# Fitting a nanobody to ribosomal protein L27

The site on 60S ribosomal protein L27 from *Anaeramoeba flamelloides* posed a mixed chemical problem. Greasy side chains on short strands lay beside loops bearing arginines and polar backbone groups, and a binder had to accommodate both within a small area.

Target sequence: MNIYKEKKAVILLRGRFAGRKAVVIQNWDEANPKGYNFPHCLVVGIDHYPKKINRQMKKRQKARRSSVKPFVKVVNQAHLMPTRYNISLNVSKKKANLKLFGDVSTRSEMKKELKKALTKKYLNGKNKWLFTKLRF

Starting nanobody: QVQLQESGGGLVQPGGSLRLSCTASESISKFMLLGWYRQISGKERELVARIFLRPDQIDYSDSVKGRFTITRDNTKNTVYLQMNSLKRGDTAVYYCNAAFFRGKGFREIWGQGTQVTVSS

Backbone model:
């Protein structure tokens, strides 16, 4: 059963970013198309959540606090949990894919593009669930 | 501190059945997921089956699909793994696993494991 389609919102279960929300960019339900011997996903998630702003803050302070810091990872599907949400980031596949992830320079550029897309969604008030911490 | 206690492991012939149980020290309805992993000797732990509670979905590894069934009983705070048509390759230590949020953070916990041996 394929439960990790592109755009699926997920929560990471392992690693440095355990408990963080993320969105599936690319999905591989079968082991080892190119050296991953397990089903996996390329995901983008929120490393640092944006902070609230108010009218008294300076323009520079508002921009800094409303910025979204992403992370990008390849994750074993066994280490993901699905959610009911699907989120479109409107980033072309040419700008965000596994090939770009494999090189340090192109990974950095991909993160910049994803940061722009996530920050735009946040500032436009879209997909609010993604930009809040999980609480209990 | 939340604790998980497994039971039900043992020795069984190929083609046989076993039912594993895992009881939590608090309500399982508050967890995000519950499940079973196994460790075959000389290998890393691998997923067997798990129940996601939000949304309510079940995830089986391909190697057990159709043979194993995971269920839960919220009133007993217990998750079960019914293992049918067992094969020698299913021999492993089976670990119960749960994940949840407590206070400020995400937590994952494991049981002590129960041995399942499939041998003729």
């Amino acid at each position: 059963m394929n439960i990790y389609k592109e755009k699926k919102a997920v929560i990471l279960l392992r690693g440095r970013f355990a408990g963080r929300k993320a969105v599936v960019i690319q999905n591989w339900d079968e082991a080892n198309p190119k050296g991953y011997n397990f089903p996996h996903c390329l995901v983008v998630g929120i490393d640092h959540y944006p902070k609230k702003i108010n009218r008294q803050m300076k323009k520079r302070q508002k921009a800094r606090r409303s910025s979204v810091k992403p992370f990008v990872k390849v994750v074993n599907q066994a280490h993901l949990m699905p959610t009911r949400y699907n989120i479109s980031l409107n980033v072309s596949k040419k700008k965000a894919n596994l090939k770009l992830f494999g090189d340090v320079s192109t990974r950095s550029e991909m993160k910049k593009e994803l940061k722009k897309a996530l920050t735009k969604k946040y500032l436009n008030g879209k997909n609010k669930w993604l930009f809040t911490k999980l609480r209990f | 501190q939340v604790q998980l206690q497994e039971s039900g492991g043992g020795l069984v012939q190929p083609g046989g059945s076993l039912r594993l149980s895992c009881t939590a020290s608090e309500s399982i309805s508050k967890f995000m997921l519950l499940g079973w992993y196994r460790q075959i000797s000389g290998k890393e732990r691998e997923l067997v089956a798990r129940i996601f509670l939000r949304p309510d979905q079940i995830d089986y590894s391909d190697s057990v699909k159709g043979r194993f069934t995971i269920t839960r009983d919220n009133t007993k705070n217990t998750v079960y793994l019914q293992m049918n048509s067992l094969k020698r390759g299913d021999t492993a230590v089976y670990y119960c696993n749960a994940a949840f949020f407590r206070g400020k953070g995400f937590r994952e916990i494991w049981g002590q494991g129960t041995q399942v041996t499939v041998s003729s």

All structures and binding changes here were computed, and none was measured. Residues are numbered sequentially along each chain, not by an antibody scheme. Each candidate was made by swapping residues in the incumbent, the best nanobody so far.

## 1. R50Y

The binder's Arg50, in CDR2, hydrogen-bonded to the target backbone at Gln77, Ala78 and Leu80. The predicted effect of R50Y was much weaker binding, so the starting design stayed.

No reliable pose emerged. Tyrosine probably could not reproduce arginine's reach and fan of hydrogen-bond donors.

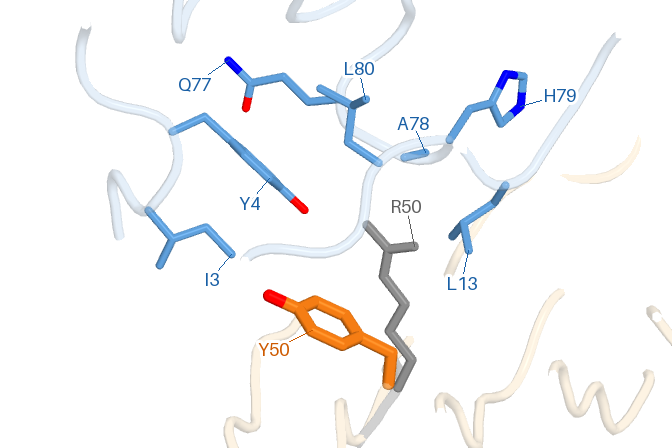
R50Y overlaid on the earlier pose, with the old side chain gray, the new one orange and target residues, including Gln77, Ala78 and Leu80, blue. In every panel, a dashed line is a polar contact in that particular model; the text counts only contacts that most of the models share.

## 2. P55I

Pro55 in CDR2 rested against target Thr83. With P55I, predicted affinity improved, and this candidate became the incumbent.

Isoleucine kept that contact and added target Pro82 and Arg84, suggesting that a larger aliphatic side chain covered this stretch better.

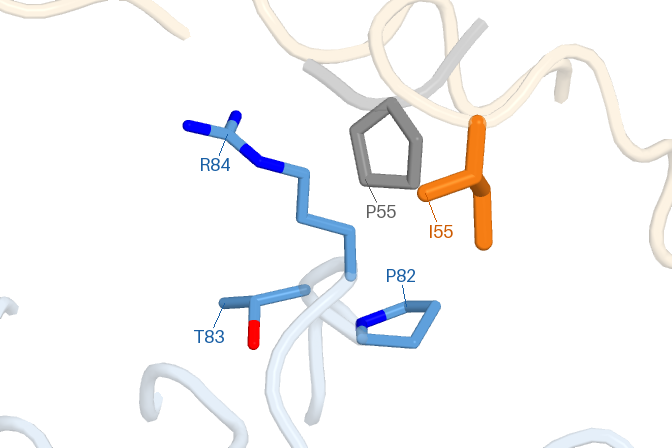
P55I beside target Pro82, Thr83 and Arg84.

## 3. F101L + F106Q

In CDR3, Phe101 touched target Ile11, Leu134 and Phe136, while Phe106 lay on target Leu13 and Gly19. The change badly hurt modelled binding and was dropped.

The complex could not be placed with confidence. Removing both rings plausibly left this hydrophobic patch poorly covered, though either swap might have dominated.

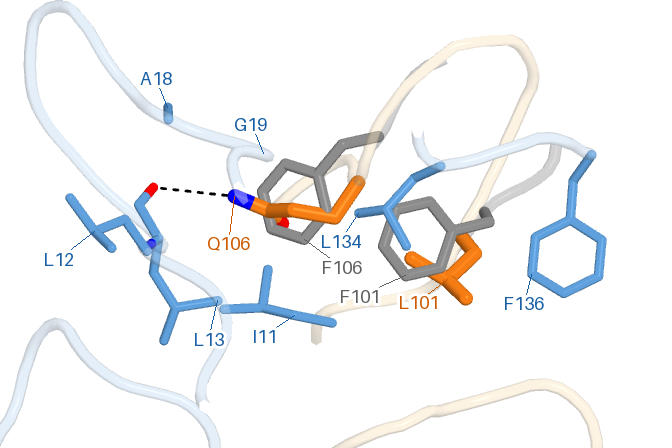
F101L + F106Q near target Leu13, Gly19, Leu134 and Phe136.

## 4. L33F + F52Y + E108N

Leu33 in CDR1 contacted target Leu13 and Met81, and Phe52 in CDR2 met target Met81 and Pro82. Glu108 in CDR3 formed a salt bridge with target Arg14. The candidate was a large predicted regression, and the incumbent stood.

Its pose was uncertain. Loss of the negative charge or crowding at position 33 could have been responsible.

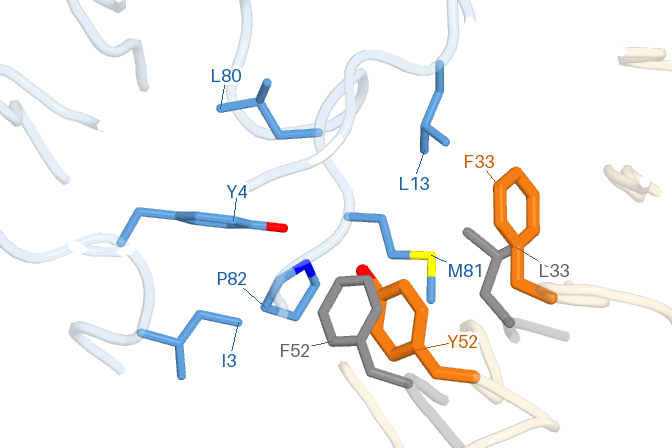
L33F + F52Y near target Leu13, Met81 and Pro82.

## 5. I55L + F101Y + E108D

Binder Ile55 covered target Pro82 through Arg84, Phe101 touched target Ile11, Leu134 and Phe136, and Glu108 paired with target Arg14. The expected effect was stronger binding, and all three swaps were carried forward.

Leu55 and Asp108 preserved their predecessors' contacts. Tyr101 shifted to target Gly19 and Arg135, hydrogen-bonding to the Gly19 backbone, while binder Lys104 reached target Leu134. This rearrangement may have helped, but no swap was tested alone.

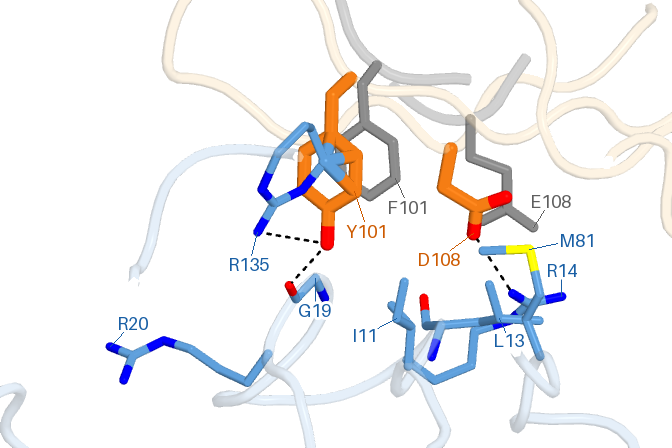
F101Y + E108D near target Arg14, Gly19 and Arg135.

## 6. L55N + K104G + F106V

Binder Leu55 lay along target Pro82 through Arg84. In CDR3, Lys104 touched target Leu134, and Phe106 covered target Leu13, Ala18 and Gly19. Predicted affinity worsened sharply, and the swaps were discarded.

No convincing pose was found. Each swap removed nonpolar surface, which may have loosened several parts of the interface at once.

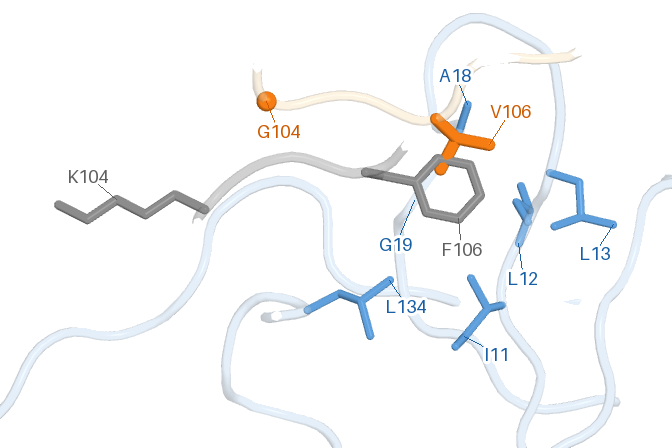
K104G + F106V near target Leu13, Ala18, Gly19 and Leu134.

## 7. R54L + D108K

Arg54 in CDR2 leaned on target Phe136, and binder Asp108 held the salt bridge to target Arg14. The change greatly hurt computed binding, leaving the incumbent in place.

The geometry was unresolved. Repulsion between lysine and Arg14 was a plausible cause, although losing Arg54 could also have mattered.

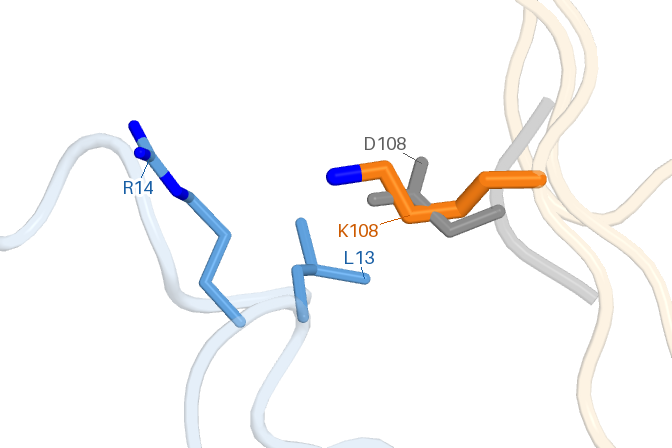
D108K beside target Leu13 and Arg14.

## 8. L53I + A99Y + F106I

Leu53 in CDR2 had no lasting target contact. In CDR3, Ala99 grazed target Leu13, and Phe106 covered target Leu13, Ala18 and Gly19. This candidate was a predicted improvement on the incumbent and replaced it.

Tyr99 pressed against target Leu13 and Arg14 and hydrogen-bonded to the latter. Ile106 retained target Leu13 and Gly19, while Ile53 stayed unengaged. Binder Tyr37 and Tyr101 lost their hydrogen bonds to the target backbone, and Lys104 left target Leu134. The new tyrosine contacts may have outweighed those losses, though the gain belonged to the swaps as a group.

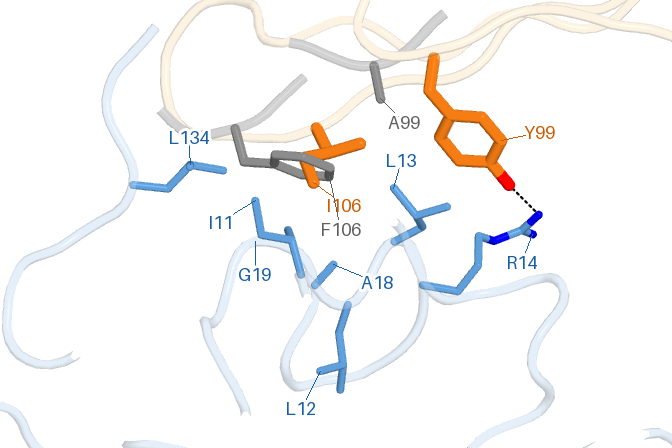
A99Y + F106I near target Leu13, Arg14 and Gly19.

## 9. Y99D + I106V

Binder Tyr99 engaged target Leu13 and Arg14, and Ile106 touched target Leu13 and Gly19. The modelled effect was far weaker binding, so neither swap was kept.

There was no dependable pose. Aspartate might have attracted Arg14, but both swaps shortened side chains that had covered Leu13, probably sacrificing packing.

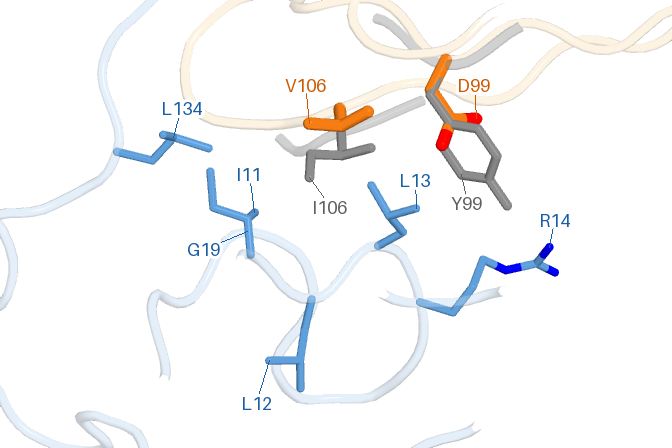
Y99D + I106V overlaid on the earlier pose near target Leu13, Arg14 and Gly19.

## 10. D59G + Y101F

Asp59 in CDR2 contacted target Ile3, while binder Tyr101 now lay against target Leu134 and Phe136. Predicted affinity was roughly maintained, and the incumbent stayed.

Phe101 kept the same partners, suggesting that the hydroxyl was dispensable in this setting. Gly59 only brushed Ile3, and binder Asp62 came near the similarly charged target Glu30.

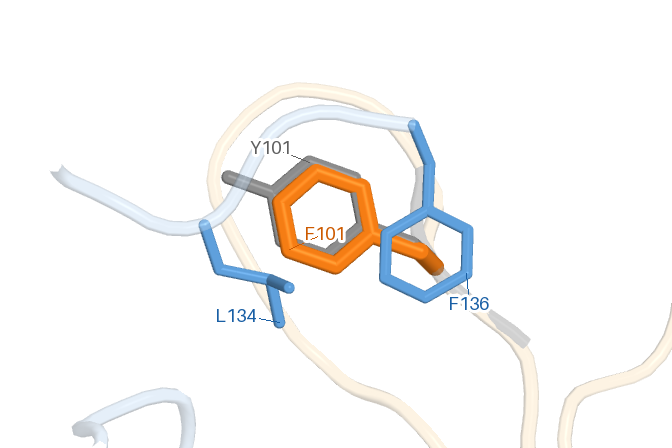
Y101F beside target Leu134 and Phe136.

## 11. F52Y + D59S

Binder Phe52 sat on target Met81 and Pro82, and Asp59 on target Ile3. The change was about neutral for computed binding and was not adopted.

Tyr52 kept the ring's contacts, added target Ile3 and hydrogen-bonded to target Tyr4, while binder Leu47 met target Ala78. However, binder Arg50 lost its hydrogen bonds to target Tyr4 and Gln77 and its packing against Ala78. Ser59 scarcely reached Ile3, and binder Asp62 again approached target Glu30. Gains and losses apparently cancelled.

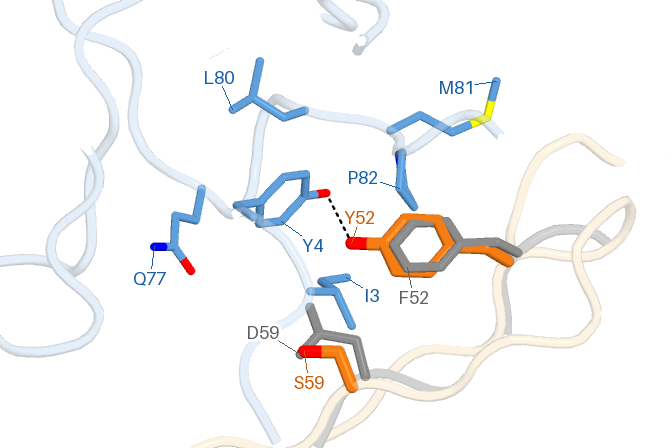
F52Y + D59S near target Ile3, Tyr4, Met81 and Pro82.

## 12. R54E + L55N + I106V

Binder Arg54 touched target Phe136, Leu55 spanned target Pro82 through Arg84, and Ile106 met target Leu13 and Gly19. The prediction was a steep regression from the incumbent, which was retained.

Glu54 merely skimmed target Met81 and Arg84, Asn55 made no persistent contact, and Val106 kept only Gly19. Thinner packing at all three positions probably explained the decline.

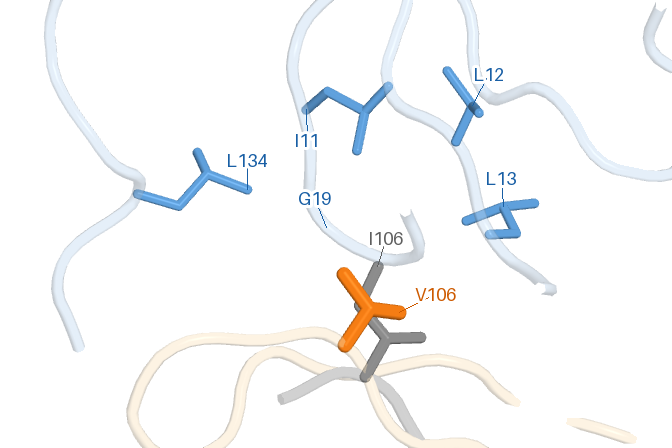
I106V beside target Leu13 and Gly19.

## 13. L33H + F52Y + D108N

Binder Leu33 touched target Leu13, Phe52 covered target Met81 and Pro82, and Asp108 paired with target Arg14. Binding was expected to become much weaker, and the candidate was set aside.

No clear pose emerged. Since Tyr52 had been tolerated in candidate 11, the likelier causes were the neutralized acid or a polar histidine against Leu13.

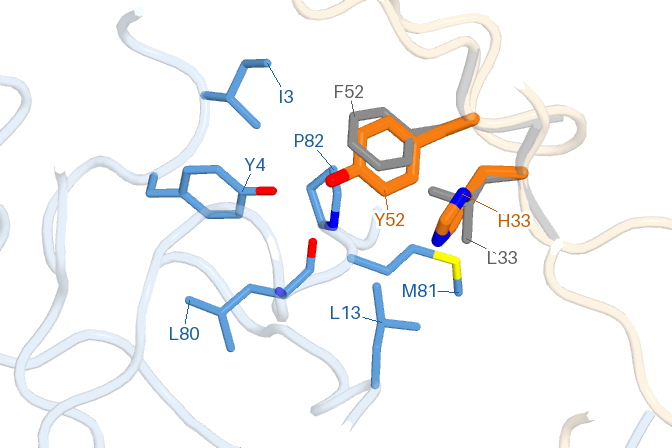
L33H + F52Y overlaid on the earlier pose near target Leu13, Met81 and Pro82.

## 14. L34I + D108E

Leu34 in CDR1 made no stable target contact, while binder Asp108 bridged to target Arg14. Computed affinity improved, giving a new incumbent.

Ile34 remained out of contact, and the restored Glu108 kept the salt bridge. The contacts did not explain the gain.

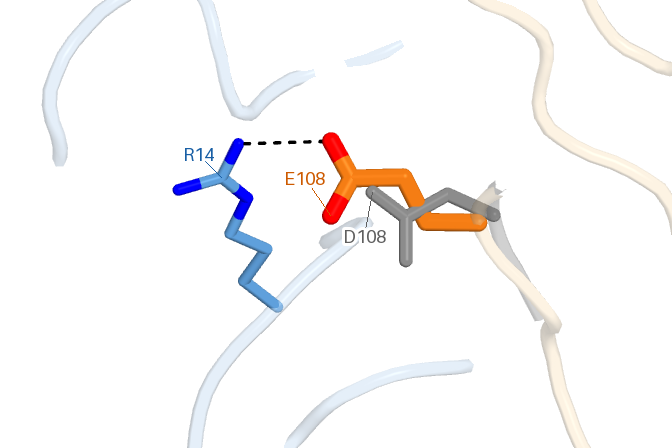
D108E beside target Arg14.

## 15. G103R + I106V

Gly103 in CDR3 had no regular target partner, and binder Ile106 touched target Leu13 and Gly19. The change was essentially neutral for predicted binding, so the incumbent remained.

Arg103 found no partner either. Val106 held Leu13 and traded Gly19 for target Ala18, while binder Tyr101 hydrogen-bonded to the target's Leu134 backbone. Valine thus seemed tolerable here, suggesting that its earlier setbacks depended on the accompanying swaps.

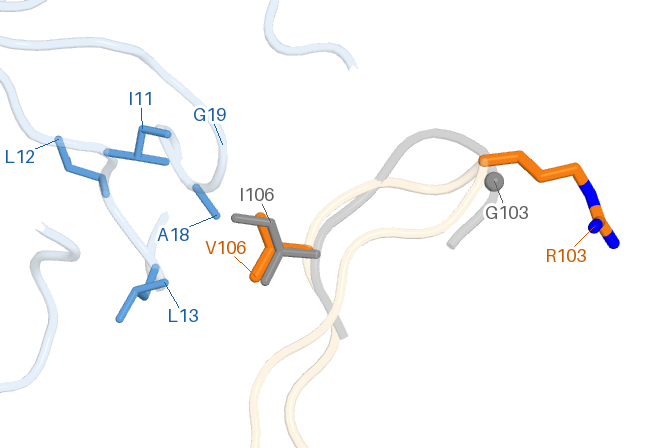
G103R + I106V with target Leu13, Ala18 and Gly19.

## 16. R50Y + L55F + I58V

In CDR2, Arg50 hydrogen-bonded to target Tyr4 and the backbone of Gln77 and Ala78. Leu55 covered target Pro82 through Arg84, and Ile58 lightly touched target Ile3. The candidate was a large predicted regression and was not kept.

Its pose was unreliable. R50Y alone had caused a similar loss, so little could be inferred about the other swaps.

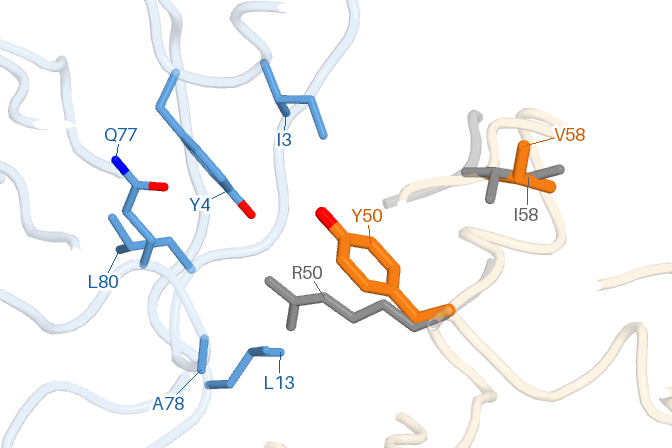
R50Y + I58V overlaid on the earlier pose near target Ile3, Tyr4, Gln77 and Ala78.

## The resulting design and its lessons

Candidate 14 was the overall best, with far better predicted binding than the start. It carried L34I + L53I + P55L + A99Y + F101Y + F106I, and its interface was modelled with confidence.

Final sequence: QVQLQESGGGLVQPGGSLRLSCTASESISKFMLIGWYRQISGKERELVARIFIRLDQIDYSDSVKGRFTITRDNTKNTVYLQMNSLKRGDTAVYYCNAYFYRGKGIREIWGQGTQVTVSS

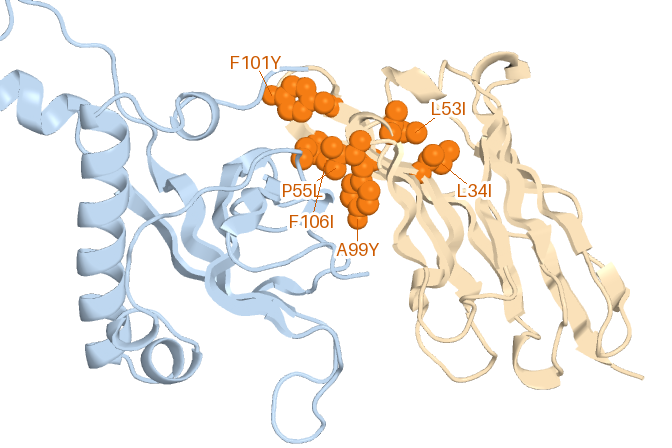
The final complex, with the target pale blue, the binder pale orange and side chains that differ from the start as orange spheres.

The predictions favored polar anchors around a hydrophobic core. On the binder, the anchors were arginine at 50, facing target Tyr4 and the backbone of Gln77 and Ala78, and glutamate or aspartate at 108, facing target Arg14.

For packing, they favored leucine or isoleucine at 55 along target Pro82 through Arg84, an aromatic ring at 52 over target Met81 and Pro82, and another at 101 near target Leu134 and Phe136. Binder Leu33, Tyr99 and a hydrophobic residue at 106 surrounded target Leu13, while binder Met32 and Arg54 contacted target Phe136. Binder positions 59 and 103 appeared more permissive.

The predictions argued against tyrosine at 50. On the less direct evidence of combined swaps, they also disfavored neutralizing or reversing the charge at 108 and placing polar, nonaromatic side chains at 55, 99 or 106.